# Designing a nanobody against CaiE

The target is carnitine operon protein CaiE from Sedimentisphaera.

Target sequence: MIHKGPYGREPEIAQSAFVHPSAVIIGNVKIGENVFVGPNASLRADESQSTITVGNNSNIQDNVVMHCLENSSVDVGENCTLGHNVILHAPCKTGTHCSIGFGSILFNCTVGSKVVIKHNCSIDNIEIGSNNLVDSGMIIGGEKDIYKIRELDVKNREFAEDVLKCCLDLAKRYKKIEAEIQSKYQ

Starting nanobody, numbered sequentially rather than by an antibody scheme: QVQLQESGGGLVQAGGSLRLSCAASGNTYSIYYTGWYRQAPGKEREFVASIRSDGSTDYADSVKGRFTISRDNAKNTVYLQMNSLKPEDTAVYYCAVLLRGPSGNRPGYVYWGQGTQVTVSS

Co-folded model of the target and the binder:
């Protein structure tokens, strides 16, 4: 279900992107090239002067939720993976090549590039620099918690890149059968 | 690109005072946050106090009213004045700084000091 929000802004979705029919995209949402938006994802930029942007080659997995406050944005960079049940709530920004694990919540934060946030993390009120790792189950509520952030190691970086490559290939395969999928949701 | 040197630790009787210093050197202009943390034997590192570039401060509940954080910008040094010390304050104290990236909106780097021991005898 793709439609304009109550302030008249319509989604702008690149032709090469795949959006699963069960996904909901509402309002001022910009989806880049080769993006995958999985089943039951909900991207809603429907408040005044709100924006969601998803960079090229990123994948938005099942049940991901993105929402904005008034006059705020969720900005996801290029080549990012947002795992199942991830929540991004504005203000929120990521750089490129980030991997956000299952069930993690990002709110009121900025993350750099090549950041890996593992599963079930709560990231709030902080700037996380590039090339860092947050292990599963961490609660980071501001600069008080910076000791919970560690440098991204080679194995986790390579795993995240391998997943990204697999998801990009899968997105292209879904795109090839898009018409058939859409016809079955009628 | 930033080096931190903590000093001022030592042995003190309960009820006494110490002043810790965190001197920053190198490219210090982009520092926007300095924090003190501590780690007692067998425990996780915990937050103690912080000061931001705008002068705002914050304190852990366990040290409010006893500890005061301050900054001398001319010396690139942050101080932690610790009064009414308790045996529970015994720990290695670390300072950490956060730097903004070159464009001011990019997340930056965290730098940690090597720590200074504070021991409060009962």
């Amino acid at each position: 279900m793709i439609h304009k929000g109550p302030y008249g802004r319509e989604p702008e979705i690149a032709q090469s992107a795949f959006v699963h029919p069960s996904a909901v995209i509402i309002g001022n949402v910009k989806i880049g090239e080769n993006v995958f938006v999985g089943p039951n994802a909900s991207l809603r930029a429907d408040e005044s002067q709100s924006t969601i942007t998803v960079g090229n080659n990123s994948n938005i997995q099942d049940n991901v939720v993105m929402h904005c406050l008034e006059n705020s944005s969720v900005d996801v960079g290029e080549n990012c993976t947002l795992g199942h049940n991830v929540i991004l709530h504005a203000p929120c920004k990521t750089g490129t090549h980030c991997s956000i694990g299952f069930g993690s919540i990002l709110f009121n934060c900025t993350v750099g590039s090549k950041v890996v946030i593992k599963h079930n993390c709560s990231i709030d009120n902080i700037e996380i620099g590039s090339n860092n790792l947050v292990d599963s189950g961490m609660i980071i509520g501001g600069e008080k918690d910076i000791y919970k952030i560690r440098e991204l190691d080679v194995k986790n970086r390579e795993f995240a890149e391998d997943v990204l490559k697999c998801c990009l290939d899968l997105a292209k395969r879904y795109k090839k059968i898009e018409a058939e999928i859409q016809s079955k949701y009628q | 690109q930033v080096q931190l040197q903590e000093s001022g630790g030592g042995l003190v009787q309960a009820g006494g005072s110490l002043r810790l210093s965190c001197a920053a050197s190198g490219n210090t202009y982009s520092i926007y946050y300095t924090g003190w943390y501590r780690q007692a034997p067998g425990k996780e590192r915990e937050f103690v106090a912080s000061i931001r570039s705008d002068g705002s401060t914050d304190y852990a509940d366990s040290v409010k009213g006893r500890f005061t954080i301050s900054r001398d910008n001319a010396k690139n040094t942050v101080y932690l004045q610790m009064n009414s010390l308790k045996p529970e304050d015994t720990a290695v104290y670390y300072c950490a700084v956060l730097l903004r990236g070159p464009s001011g909106n990019r997340p930056g780097y965290v730098y940690w000091g090597q720590g200074t021991q504070v021991t409060v005898s009962s």

All structures and outcomes here are computed predictions, and none has been checked by experiment.

## S103D/N105D

What happens when the binder's CDR3 loop gains two aspartates? The mutant is a better predicted binder than the start and becomes the incumbent, the design on which further mutations build. Ser103 has no lasting contact with CaiE, Asn105 only grazes target Thr110, and neither aspartate finds a steady partner. The loop grows more negative, but direct contacts do not explain the gain.

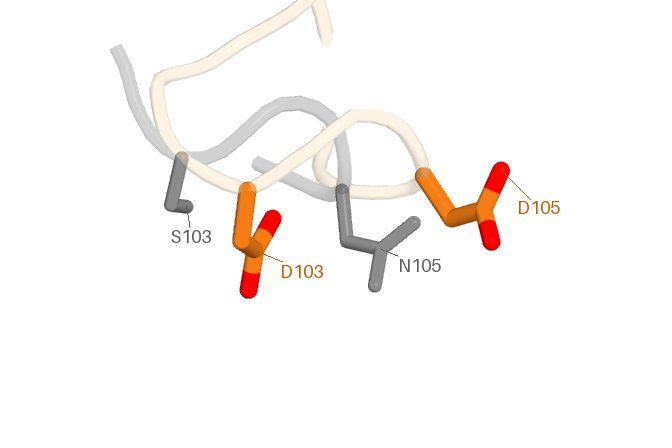
S103D and N105D, with old side chains in gray and new ones in orange; target residues, otherwise blue, are too distant to appear. Dashes in these pictures mark polar contacts in a single prediction; only those that persist from model to model count as bonds in the text.

## Y33S/G108L

How does a smaller side chain in CDR1 combine with a larger one in CDR3? Predicted binding is far weaker, and the incumbent stays. Its Tyr33 rests against target Glu143, while Gly108 makes a backbone-to-backbone hydrogen bond with target Gly129. The mutant cannot be placed reliably. Serine may forfeit the ring's packing, or leucine may crowd the closely spaced backbones.

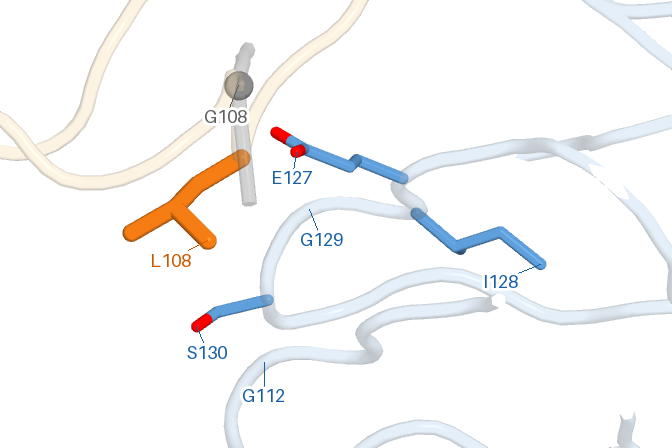
G108L beside target Gly112 and Glu127 through Ser130.

## R52K/R106N/P107R

What if CDR2 trades arginine for lysine while a CDR3 arginine moves one place along? This mutant scores above the incumbent and replaces it. Lys52 preserves the salt bridge to target Glu143, and position 106 still lacks a steady partner. Arg107 exchanges proline's broad packing on target Thr110, Val111, Gly112, Glu127 and Ile128 for packing and a salt bridge at Glu127. Binder Arg45 loses a backbone hydrogen bond to target Tyr147. The new charge pair may offset these losses, though no mutation is tested alone.

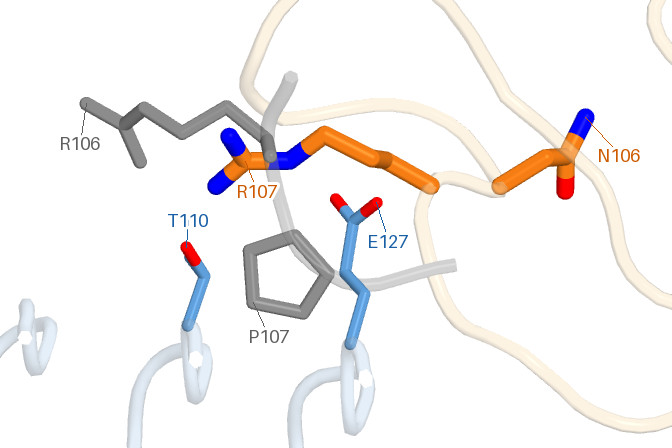
P107R and R106N with target Thr110 and Glu127, the old binder overlaid on the new pose.

## Y33W/D103S/G108N

How do a larger ring at 33, a restored Ser103 and an asparagine at 108 fare? Together they are predicted to diminish binding sharply, so none is kept. In the incumbent, Tyr33 lies against target Glu143, Gly108 bonds to the backbone of target Gly129, and Asp103 merely brushes target Lys93. No trustworthy complex emerges for the mutant, so added bulk at 33 or 108 is only a plausible cause.

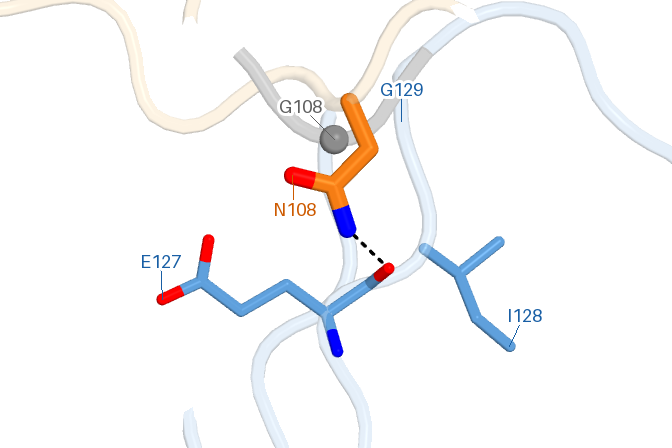
G108N next to target Glu127, Ile128 and Gly129.

## Y32N/V110E

What comes of making CDR1 position 32 and CDR3 position 110 more polar? The result is a far poorer predicted binder and is set aside. Binder Tyr32 only skims target Glu143, whereas binder Val110 sits against target Ile146. The mutant's binding mode is uncertain, but a charged glutamate would probably suit that hydrophobic neighbor poorly. Losing the tyrosine ring may also matter.

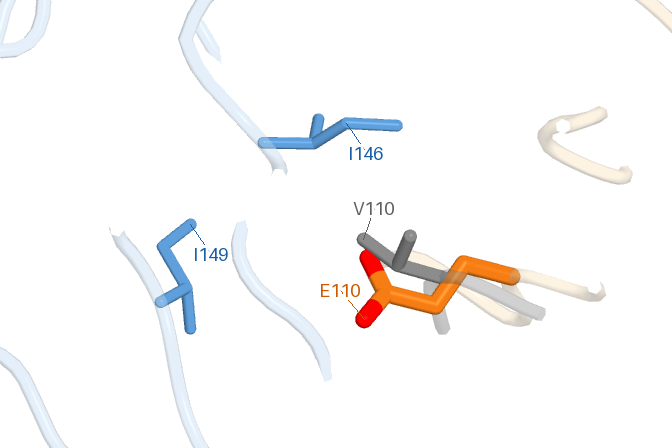
V110E near target Ile146 and Ile149.

## Y32N/D58W/Y109H

And if Y32N comes with tryptophan in CDR2 and histidine in CDR3? This combination scores far below the incumbent and is dropped. It removes binder Asp58, which forms a salt bridge with target Lys144, and shrinks binder Tyr109, which covers target Gly129 and Ser130. Either change could hurt, as could Y32N, and there is no dependable model of the complex to suggest which.

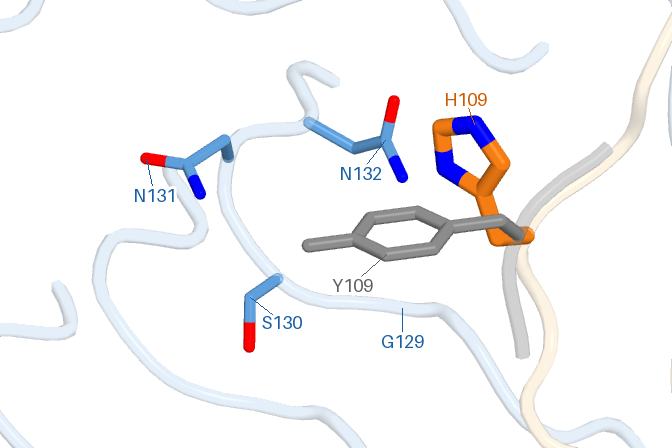
Y109H overlaid on the earlier design's pose, by target Gly129, Ser130, Asn131 and Asn132.

## R107P/G108A

What does restoring Pro107 do when its neighbor becomes alanine? The pair is predicted to boost binding and is carried forward. Pro107 gives up arginine's salt bridge to target Glu127 and settles back against Thr110, Val111 and Gly112. Ala108 leans on target Glu127, while glycine's hydrogen bond to Gly129 disappears.

Nearby, binder Asp105 and Asn106 gain hydrogen bonds to target Ser130, and Asn106 also meets target Gly129. This suggests that the loop fits better as a whole, and that the value of a residue at 107 depends on its neighbors.

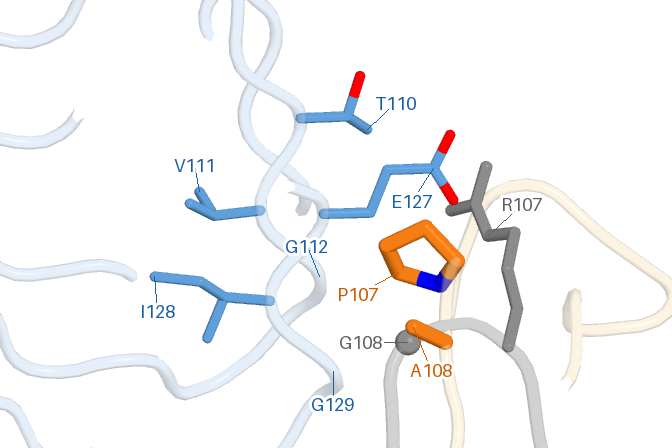
R107P and G108A with target Thr110 through Gly112 and Glu127 through Gly129.

## Y33K/D58S/P107E

What follows from changing a charge in each CDR? The mutant is predicted to bind much more weakly, leaving the incumbent in place. Asp58 now scarcely reaches target Lys144, so the likelier losses are Tyr33 packing on target Glu143 and Pro107 packing on target Thr110 through Gly112. Glu107 might also repel target Glu127, although the mutant's placement is too uncertain to tell.

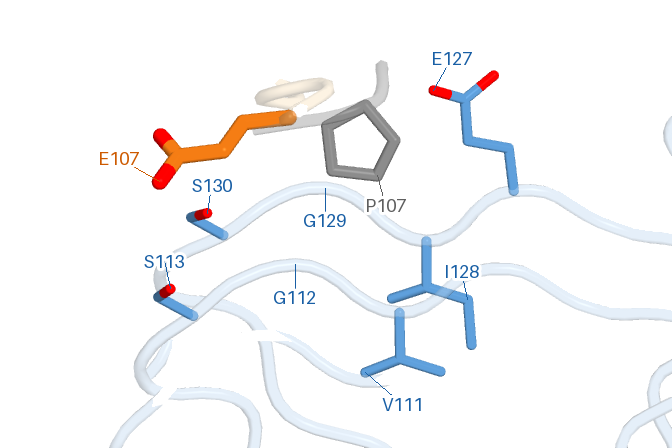
P107E amid target Val111 through Ser113 and Glu127 through Ser130.

## S30N/G104P

Do asparagine in CDR1 and proline in CDR3 make a difference? Predicted binding is stronger, making this the new incumbent. Neither position touches the target steadily, before or after, yet binder Tyr32 gains a hydrogen bond to target Glu127. Proline restricts a backbone that glycine leaves flexible, so an indirect effect on loop shape is possible, but either mutation could be responsible.

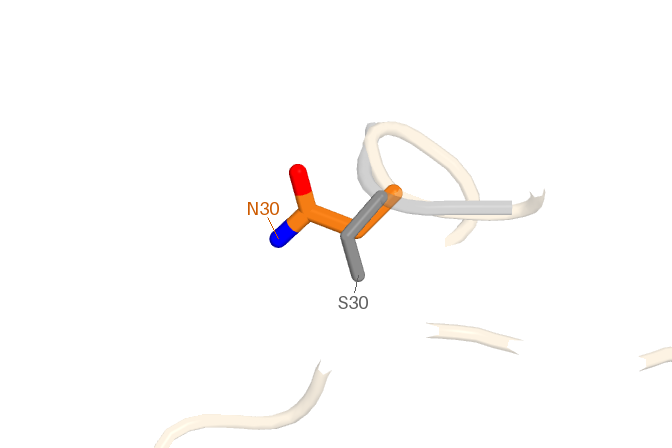
S30N, with no target residue near enough to draw.

## Y33L/N106W

How does the binder respond to leucine at 33 and tryptophan at 106? It becomes a much poorer predicted binder, and both mutations are discarded. Leucine replaces the flat ring lying on target Glu143. Tryptophan replaces a compact amide residue that fits against target Gly129 and Ser130 and hydrogen-bonds to the latter's backbone. With no credible arrangement for the mutant, a shape mismatch at either site remains an inference.

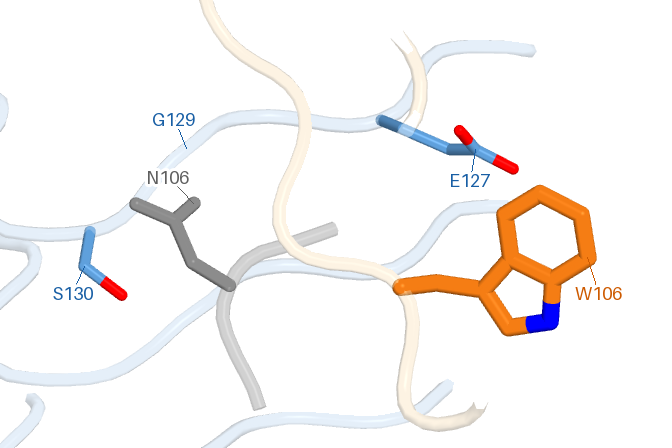
N106W superimposed on the earlier design's pose, with target Glu127, Gly129 and Ser130.

## D58P/A108I

What about proline in CDR2 and a branched side chain at 108? Predicted binding is far weaker, so the incumbent stands. Its Ala108 nestles against target Glu127, where isoleucine may not fit. Asp58 has only marginal contact with target Lys144, but proline could distort the binder's backbone there. The mutant yields no convincing complex against which to check either idea.

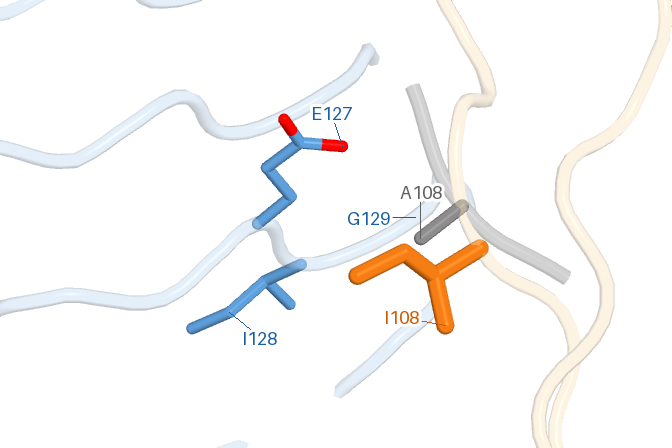
A108I alongside target Glu127, Ile128 and Gly129.

## R100H/N106T

What do histidine at 100 and threonine at 106 bring to CDR3? They are predicted to diminish binding greatly and are not retained. Arg100's salt bridge to target Glu127 dwindles to a glancing contact with the shorter, mostly neutral histidine. Thr106 hardly reaches target Ser130, losing asparagine's packing and hydrogen bond. Binder Tyr32 also loses its bond to Glu127, and new packing there by Pro107 apparently cannot compensate.

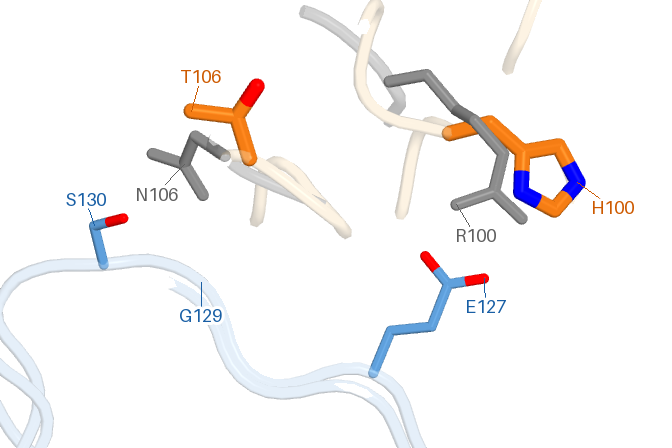
R100H and N106T with target Glu127, Gly129 and Ser130.

## D58Y/D105S

What is the effect of replacing aspartates in CDR2 and CDR3 with neutral residues? The mutant scores far below the incumbent, which is kept. Binder Asp58 only brushes target Lys144, and Asp105 lightly touches target Gly112 and Ser130. Such faint contacts do not explain the drop, and the mutant has no reliably modelled interface to compare.

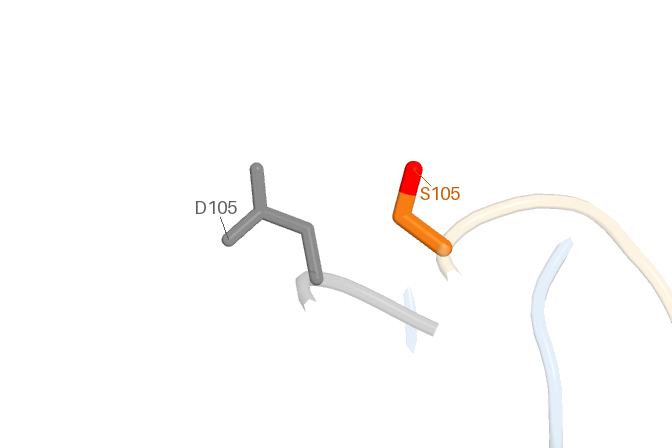
D105S, with no target residue within drawing range.

## K52R/R100K

What if positions 52 and 100 swap their basic side chains? The mutant is predicted to bind more weakly and is not adopted. Arg52 still forms a salt bridge with target Glu143, as Lys100 does with target Glu127. However, binder Tyr32 loses its bond to Glu127 and Asn106 its packing on target Gly129, while Asp105 gains a backbone bond to target Ser113. Side-chain shape therefore seems to matter beyond charge, at one position or both.

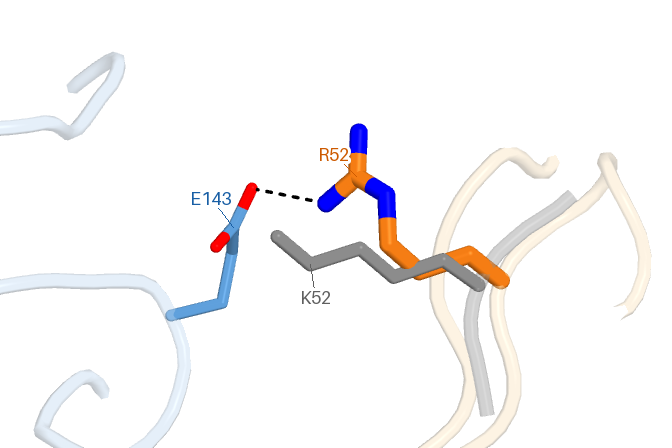
K52R beside target Glu143.

## R100G/P107A/V110E

Where does trimming two CDR3 side chains and adding a glutamate lead? Predicted binding is much weaker, and the incumbent remains. Gly100 cannot pair with target Glu127, and Ala107 loses proline's packing on target Thr110 through Gly112 and Gly129. Binder Asn106 also stops packing against target Gly129 and Ser130. Position 110 grazes target Ile146 before and after, with glutamate also brushing Ile149. The loop appears to lose its grip, though no single mutation can be blamed.

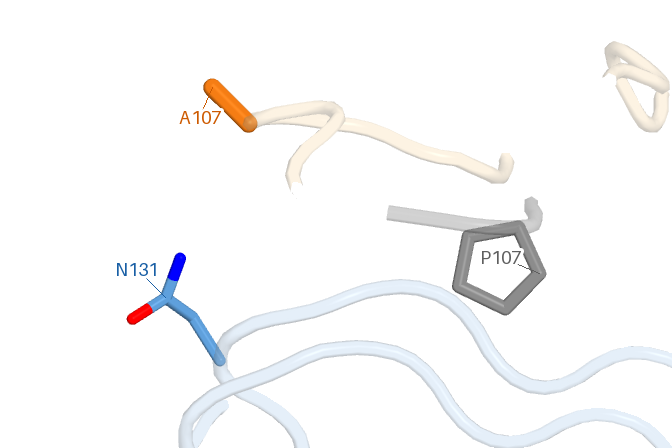
P107A near target Asn131, the old binder overlaid on the new pose.

## S30N/R52K/S103D/G104P/N105D/R106N/G108A

The best design overall carries these mutations and is a far better predicted binder than the start, with a confidently modelled interface.

Final sequence: QVQLQESGGGLVQAGGSLRLSCAASGNTYNIYYTGWYRQAPGKEREFVASIKSDGSTDYADSVKGRFTISRDNAKNTVYLQMNSLKPEDTAVYYCAVLLRGPDPDNPAYVYWGQGTQVTVSS

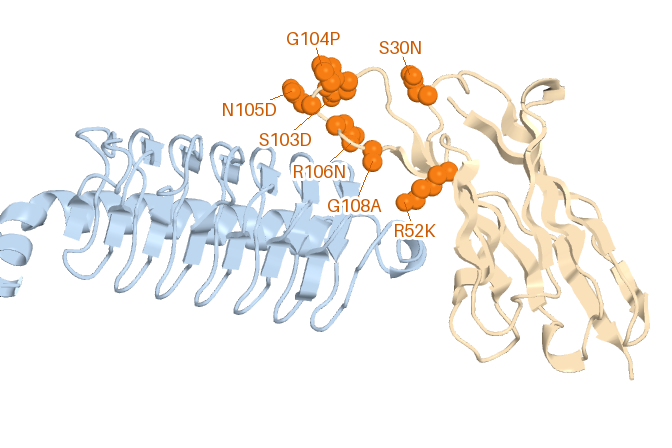
The final complex, with the target in pale blue, the binder in pale orange and side chains that differ from the start as orange spheres.

## What CaiE wants from a binder

Around target Glu143, Lys144, Ile146 and Tyr147, the predictions favor a largely aromatic and hydrophobic surface. Binder Tyr33 and Leu98 supply it together with framework Tyr37, Arg45, Phe47 and Trp112, and Tyr37 also hydrogen-bonds to the target backbone. Of these, only Tyr33 is varied, so the case for the others rests on modelled contacts.

The target's glutamates favor long, positive partners: Lys52 for Glu143 and Arg100 for Glu127, the latter supported by Tyr32. Along target Thr110 through Gly112 and Glu127 through Ser130, the favored CDR3 offers a hydrogen-bonding Asn106, a snug Pro107 and a small Ala108.

The predictions argue against replacing binder Tyr32, Tyr33 or Asp58, shortening Arg100, exchanging Asn106 for threonine or tryptophan, going larger than alanine at 108, or placing glutamate at 107 or 110. Each warning comes from combined mutations, so the cost of any single change remains uncertain.